The target is an arsenate reductase from Enterococcus, possibly a single domain of the full protein. The site of interest is a patch of helices and adjoining loops that mixes acidic, polar and hydrophobic side chains.

Target sequence: MIQVLSDPGCPNCRKTKKLLQMNQVDFESYNLQTEALQRETLTTILELVEDINEILTVGSPIYDELSLDYSQLSPDELLTVLRTYPHLINRPILFNDHHLCVGYEPEKLEPFGVRADLF

The binder is a nanobody, starting from this sequence: QVQLQESGGGLVQAGDSLRLSCAASGRTVSRYTVGWFRQAPGKEREFVAGISRKDGSTHYADFVKGRFTISRDNVKNTVYLQMNSLKPEDTAVYYCAAMVANLGRLDASAYLYWGQGTQVTVSS

Folding the sequences together gives this model.
């Protein structure tokens, strides 16, 4: 099952969901503003990224206020921080058990069943 | 998520060899950068060797370079530490650990999943 981390105020999230719908791709959507992000879900995402910076929101006010240096956090601390402050997580994130795509990247969605010629 | 179980420890003489195994279950071991650590009594865990999930490249602490070899067998879902020319100073509990995202460091604080450890004792 394809899962999409999103929020309502995110234009790229809407574009991504529309592209999946146009390709008749089933997905589950998580609203990061209203739904608690489960530890298992976040751990699955971390297993798919090469570097934590792939999923971090650059320039977030919470990032600056916390003065975070992710290179100094333990994995447990990192998971706690991201679950406490989901604003730190870039959106959208599409994933299943094998593939991950961060942001609106139509050319990278073929593993999810999206055809570039239908965009 | 992944569960790790070490085996292969024991009591050996200085100069002997041992091969430690880290069997993974629940997930394919190649999803993770895997490291071996050791902890002697009264000391902190220290990095021994690691194998990268990305390309299988290997890294070794300076004190074990040339004597130990880390390898991965994806069919058996297992990571190995071949330890040759063992010294009494190698006596420790050996742990395998798995890292999820690259945090830019190799120390124990970067690893999320841990095995329970296997004792290696090297007598002189």
């Amino acid at each position: 099952m394809i899962q999409v981390l999103s929020d309502p105020g995110c234009p790229n999230c809407r574009k991504t969901k529309k592209l999946l719908q146009m390709n008749q791709v089933d997905f589950e959507s998580y609203n990061l503003q209203t739904e608690a992000l489960q530890r298992e879900t976040l751990t699955t995402i971390l297993e798919l990224v090469e570097d934590i910076n792939e999923i971090l929101t650059v320039g977030s006010p919470i990032y600056d206020e916390l003065s975070l240096d992710y290179s100094q956090l333990s994995p447990d601390e990192l998971l706690t921080v991201l679950r406490t402050y989901p604003h730190l997580i870039n959106r959208p994130i599409l994933f299943n058990d094998h593939h991950l795509c961060v942001g609106y990247e139509p050319e990278k969605l073929e593993p999810f069943g999206v055809r570039a010629d239908l965009f | 998520q992944v569960q790790l179980q070490e085996s292969g420890g024991g009591l050996v003489q200085a100069g002997d060899s041992l091969r430690l195994s880290c069997a993974a279950s629940g997930r394919t071991v190649s999803r993770y950068t895997v490291g071996w650590f050791r902890q002697a009594p009264g000391k902190e865990r220290e990095f021994v060797a690691g194998i990268s999930r990305k390309d299988g490249s290997t890294h070794y602490a300076d004190f074990v370079k040339g004597r130990f070899t880390i390898s991965r067998d994806n069919v058996k879902n297992t990571v190995y530490l071949q330890m040759n020319s063992l010294k009494p100073e190698d006596t420790a509990v050996y742990y395998c650990a798995a890292m999820v995202a690259n945090l830019g460091r190799l120390d124990a604080s970067a690893y999320l999943y841990w095995g329970q450890g296997t004792q290696v004792t090297v007598s002189s």

Residues are numbered sequentially along each chain, not by an antibody scheme. All structures here are computed, and every effect comes from comparing modelled interfaces, with nothing measured. Each design applies one or more swaps to the nanobody and is judged against the current lead, initially the starting sequence.

## Design 1: Y113→S

Y113→S, in CDR3, is predicted to impair binding. The tyrosine donates a hydrogen bond to target E47, and serine, though it keeps a hydroxyl, is probably too short to reach. The variant has no reliable placement, so its contacts are unknown.

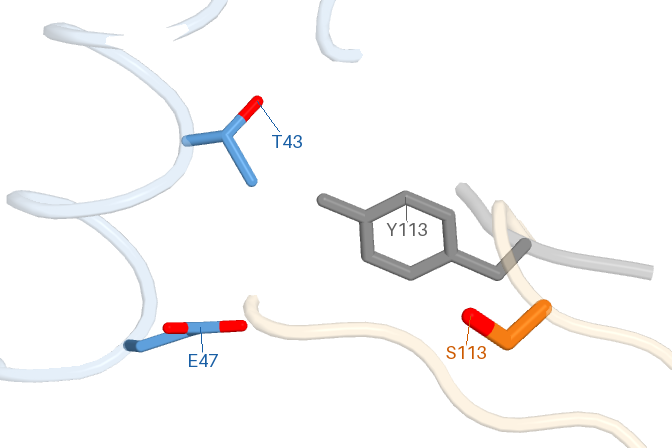
Y113→S near target T43 and E47, with the old side chain gray, the new one orange and target residues blue. Dashes in these pictures mark polar contacts in a single prediction; the discussion ignores those that don't recur across predictions.

## Design 2: A101→N/R105→T/L112→Y

Predicted affinity is lower with A101→N/R105→T/L112→Y, all in CDR3. In the lead, A101 lies against target L46 and I52, R105 hydrogen-bonds to the backbone of target S71 and L73, and L112 rests on target P75. No dependable pose emerges, and the blame cannot be divided.

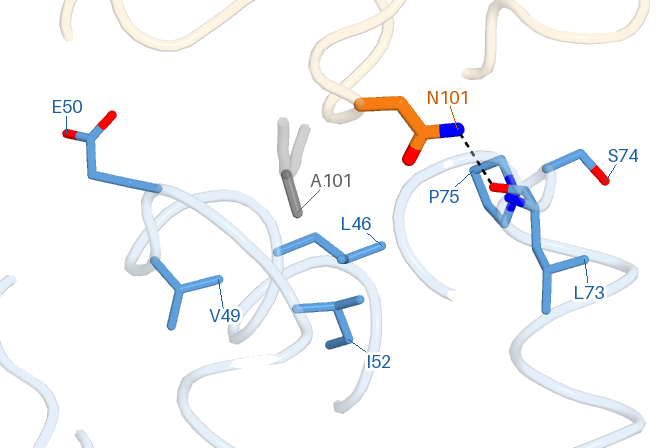
A101→N with target L46, I52 and P75.

## Design 3: R31→Y/Y32→K/L112→R

The predicted effect of R31→Y/Y32→K/L112→R is negative. The CDR1 swaps remove R31's salt bridge and Y32's hydrogen bond to target E47, while L112→R puts charge where leucine meets target P75. Any of these could matter, and the binding geometry is unresolved.

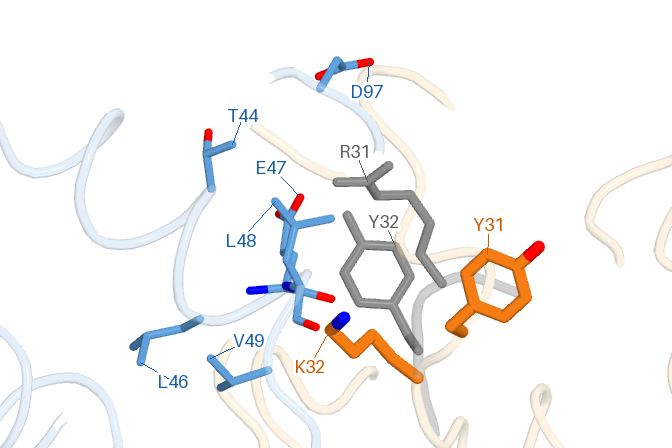
R31→Y and Y32→K laid onto the lead's pose, near target E47 and D97.

## Design 4: R105→S

On its own, R105→S is expected to hurt. Arginine's long side chain lies along target S71 and offers hydrogen bonds to backbone oxygens there and at L73. Serine likely lacks the reach, though the variant's position is too uncertain to tell.

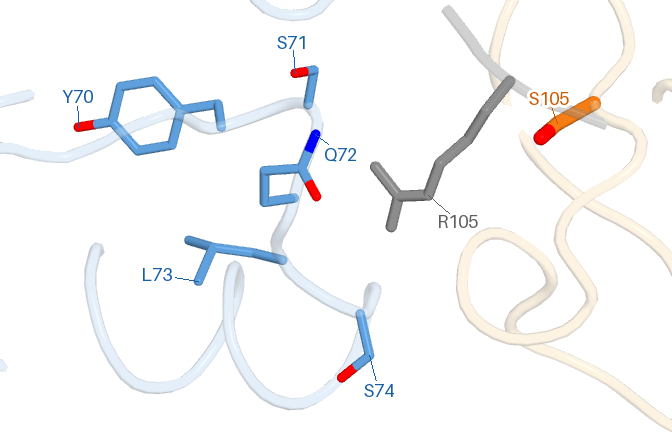
R105→S laid onto the lead's pose, near target S71 and L73.

## Design 5: N102→Y

N102→Y, in CDR3, is predicted to improve binding. Tyrosine keeps the backbone-to-backbone hydrogen bond with target E50, adds one with I52 and leans against D51. These gains appear to outweigh the loss of nanobody Y113's bond to target E47. This design becomes the current lead.

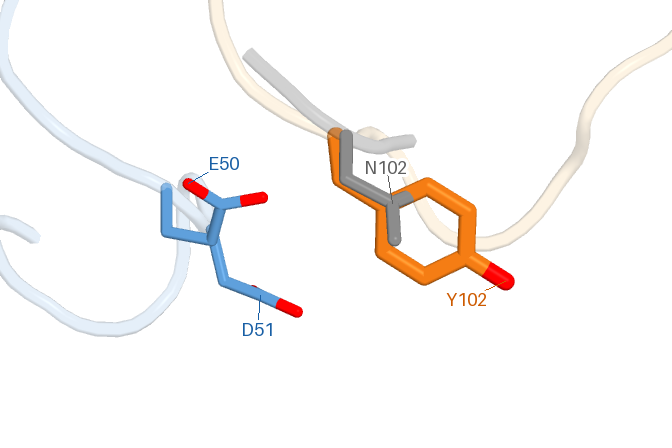
N102→Y beside target E50 and D51.

## Design 6: L112→V

With L112→V, predicted affinity is much lower. Leucine now touches target P75 and L79, and the shorter, branched valine may fit less well in this particular loop context. The variant yields no trustworthy pose to check that against.

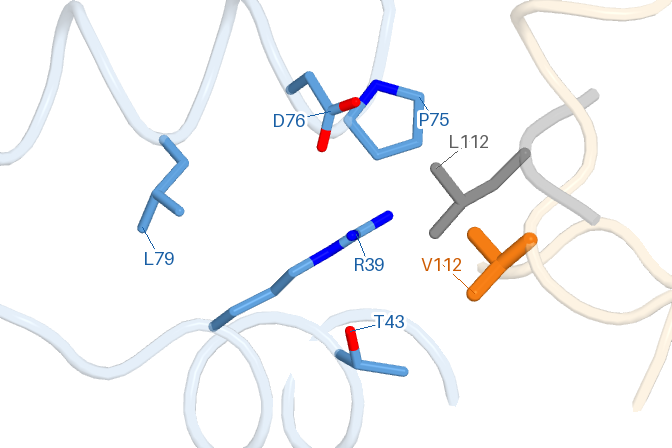
L112→V near target T43, P75 and L79.

## Design 7: L103→K

The CDR3 swap L103→K is expected to hurt badly. Leucine nestles among target I52, P75 and L78, a hydrophobic cluster where burying a charge would be costly. That remains an inference, since the variant cannot be placed reliably.

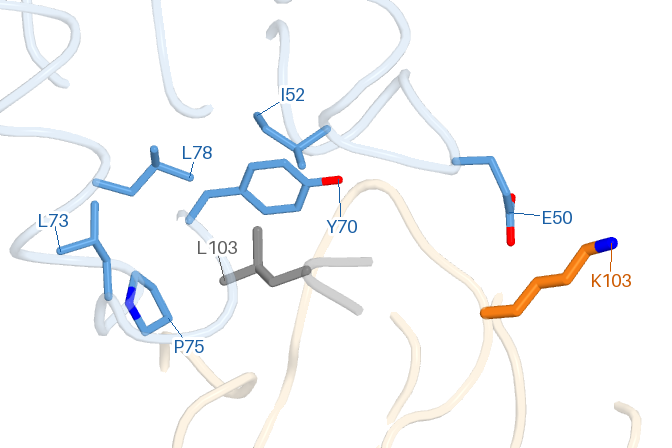
L103→K laid onto the lead's pose, near target I52, P75 and L78.

## Design 8: S52→E/A101→Y/L112→A

Predicted binding is sharply reduced by S52→E/A101→Y/L112→A. Nanobody S52, in CDR2, has no consistent target contact, and glutamate adds negative charge near an acidic site. Tyrosine may crowd A101's spot against target L46 and I52, while alanine trims the side chain touching P75 and L79. With no settled pose, these possibilities stay open.

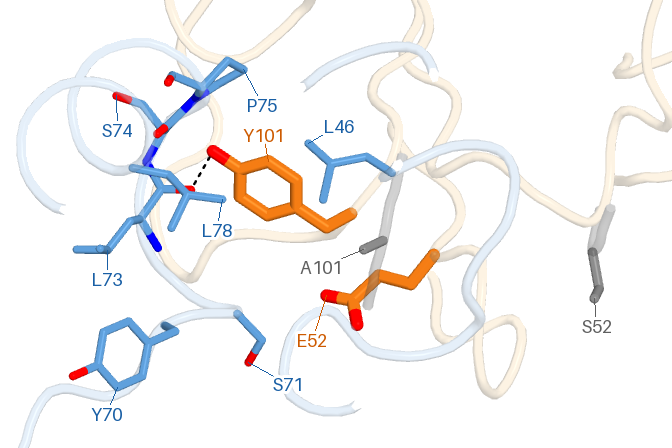
S52→E and A101→Y, with target L46, L73 and P75.

## Design 9: Y102→N/L103→F/L112→V

Predicted affinity is much higher with Y102→N/L103→F/L112→V. F103 keeps leucine's contacts with target I52, P75 and L78 and extends to L46, L73 and S74. The restored N102 still engages target E50, D51 and I52, and V112 touches T43 and P75. Nanobody R27, R31 and R53 also change hydrogen-bond partners.

Broader hydrophobic coverage is a plausible reason, but no swap is isolated. Notice that L112→V alone is expected to hurt, so context matters. All these swaps carry forward into the current lead.

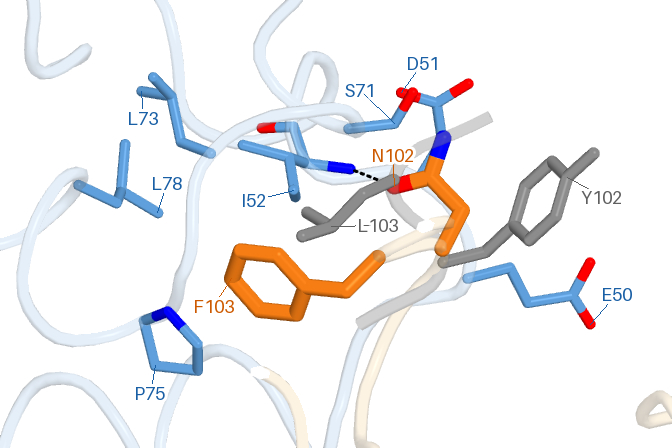
Y102→N and L103→F among target D51, I52, L73, P75 and L78.

## Design 10: V112→S

V112→S has a strongly negative predicted effect. Valine gives target T43 and P75 a nonpolar surface to rest against, which the smaller, polar serine probably cannot supply. Where the variant sits is uncertain.

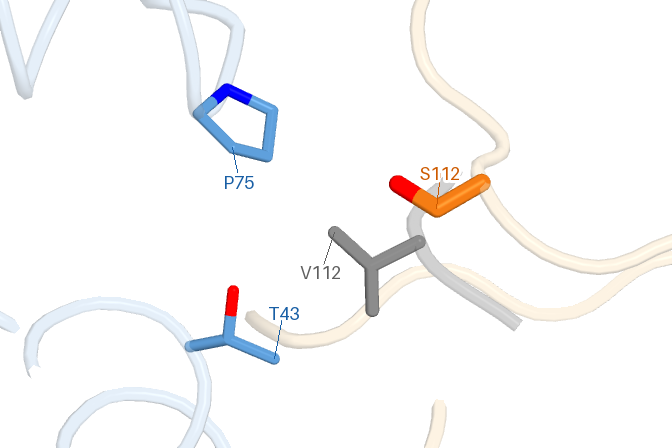
V112→S beside target T43 and P75.

## Design 11: V100→F

V100→F, in CDR3, is expected to help. The ring retains valine's contacts with target L46 and E47 and reaches T43, plausibly covering more of that helix.

The pose also shifts. Nanobody R27 and R31 gain hydrogen bonds to the backbone of target E47 and V49, respectively, while K54 loses its salt bridge to E50. Nanobody residues 101 to 105 now lie along target S71 and Q72. The benefit may thus extend beyond the ring itself, and this design becomes the current lead.

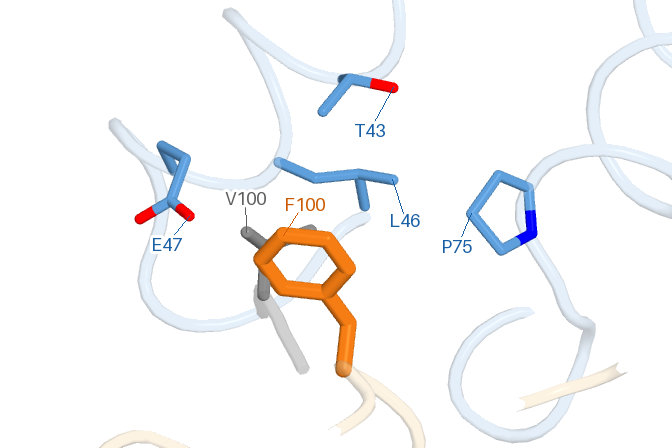
V100→F with target T43, L46 and E47.

## Design 12: A101→M

A101→M is predicted to impair binding severely. Alanine touches target Q72, and methionine adds L73 and S74. However, nanobody N102 loses its backbone pairing with target S71, and R105 no longer lies against Q72. The extra bulk seems to displace its neighbors, so a wider contact can still be a net loss.

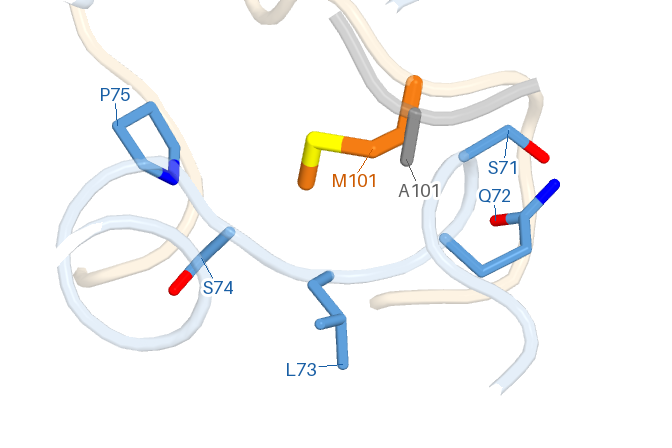
A101→M near target Q72, L73 and S74.

## Design 13: R27→F/Y32→K/Y113→I

Predicted affinity falls steeply with R27→F/Y32→K/Y113→I. All the original side chains hydrogen-bond to target E47, and R27, in CDR1, also forms a salt bridge with it. Phenylalanine and isoleucine can do neither, and lysine apparently does not compensate. No reliable pose is found, and the individual costs are unknown.

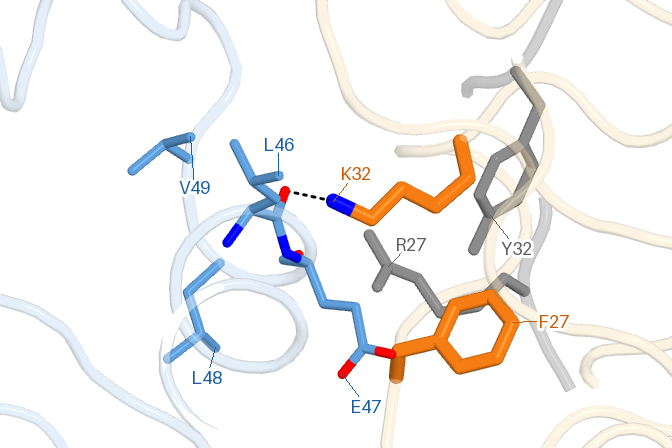
R27→F and Y32→K near target E47 and V49.

## Design 14: A101→G/N102→K/R105→E

For A101→G/N102→K/R105→E, the predicted effect is strongly negative. The original residues hold the target's S71 and Q72 segment, and R105 forms a salt bridge with target E77. Glutamate could turn that attraction into repulsion, but the other swaps may contribute, and the geometry is undetermined.

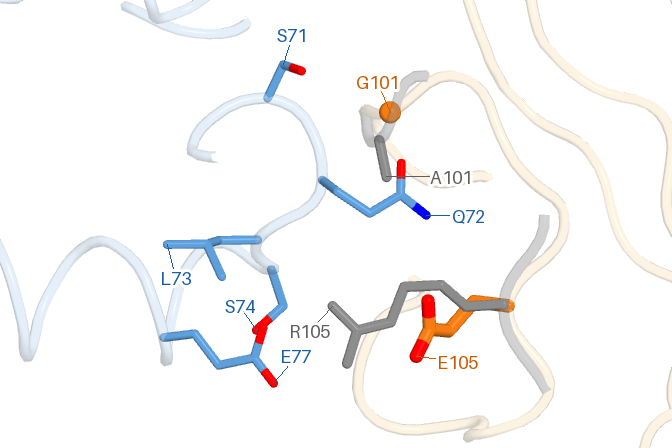
A101→G and R105→E laid onto the lead's pose, near target Q72 and E77.

## Design 15: Y32→F

Y32→F is expected to hurt greatly. Tyrosine both lies against target E47 and hydrogen-bonds to it. Phenylalanine lacks only the hydroxyl, which points to that bond as important, although the variant has no dependable pose to confirm it.

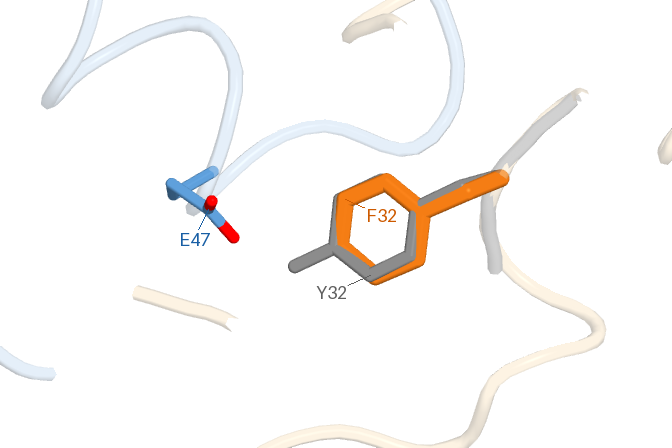
Y32→F laid onto the lead's pose, beside target E47.

## Design 16: A110→N

With A110→N, in CDR3, predicted binding is greatly reduced. Alanine only grazes target S74 and P75, and the variant cannot be positioned with confidence. Such light contacts do not explain so large an effect.

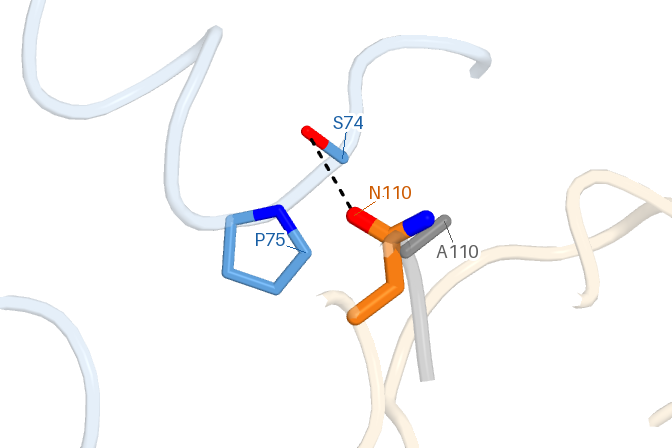
A110→N near target S74 and P75.

## Design 17: R105→Y

Predicted affinity is far lower for R105→Y. Arginine lies along target Q72, hydrogen-bonds to its backbone and pairs with E77. Tyrosine offers bulk but no positive charge. Its placement is unclear, yet together with R105→S it suggests a need for both reach and charge.

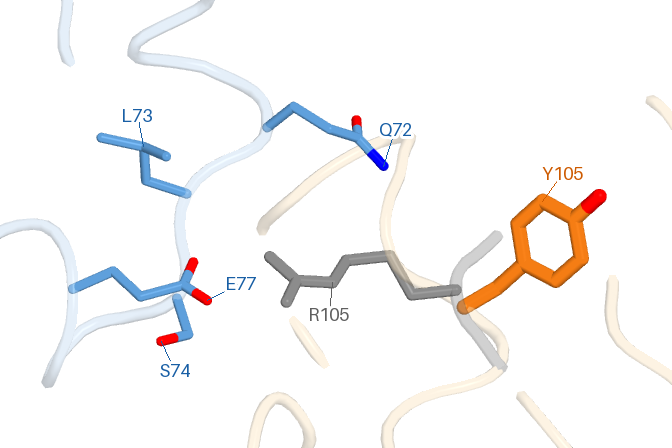
R105→Y laid onto the lead's pose, near target Q72 and E77.

## Design 18: N102→S

N102→S is predicted to impair binding substantially. Asparagine is hydrogen-bonded to target S71 and Q72, partly through its backbone, whereas serine merely brushes D51 and S71. Nanobody R27 also loses its bond to the backbone of target E47. The asparagine side chain may help hold the loop in this pose.

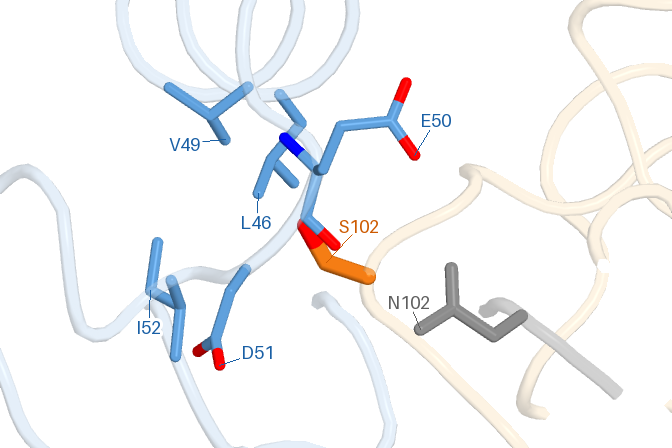
N102→S with the old binder laid onto the new pose, near target E50, D51 and I52.

## What the target wants

The best design overall is design 11, which differs from the start by V100→F/L103→F/L112→V. Its predicted affinity is far higher than the start's, and its interface is modelled with confidence.

Final sequence: QVQLQESGGGLVQAGDSLRLSCAASGRTVSRYTVGWFRQAPGKEREFVAGISRKDGSTHYADFVKGRFTISRDNVKNTVYLQMNSLKPEDTAVYYCAAMFANFGRLDASAYVYWGQGTQVTVSS

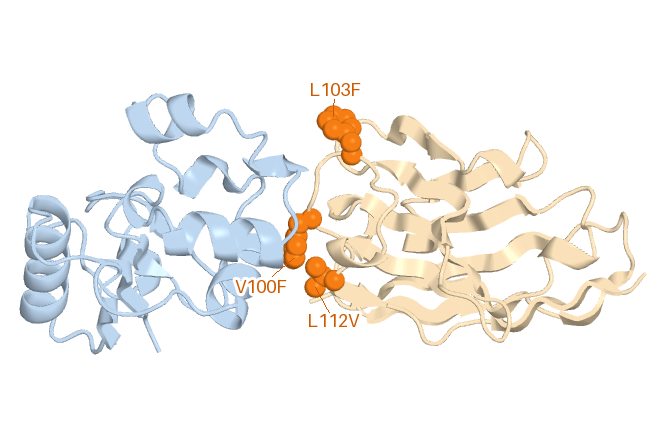
The final complex, with the target pale blue, the binder pale orange and side chains that differ from the start as orange spheres.

The predictions favor surrounding target E47 with positive charge and hydrogen-bond donors: nanobody R27, Y32 and Y113, with R31 binding the nearby backbone and E50. They also favor an aromatic residue at nanobody position 100, against target T43, L46 and E47, and a nonpolar one at 112, against P75, whose preferred size depends on context.

Along target S71 and Q72, the preferred nanobody residues are a small A101, a hydrogen-bonding N102 and a long, positive R105 that reaches target E77. F103 belongs to the favored combination, but it is never tested alone, and in the final pose it contributes a backbone hydrogen bond to target Q72.

On the nanobody, the predictions argue against removing the hydroxyl at 32, shortening 113, adding bulk at 101, or replacing arginine at 105. Serine at 102 or 112, lysine at 103 and asparagine at 110 are likewise disfavored. Because poses shift and swaps interact, each preference is safest in the background where it is modelled.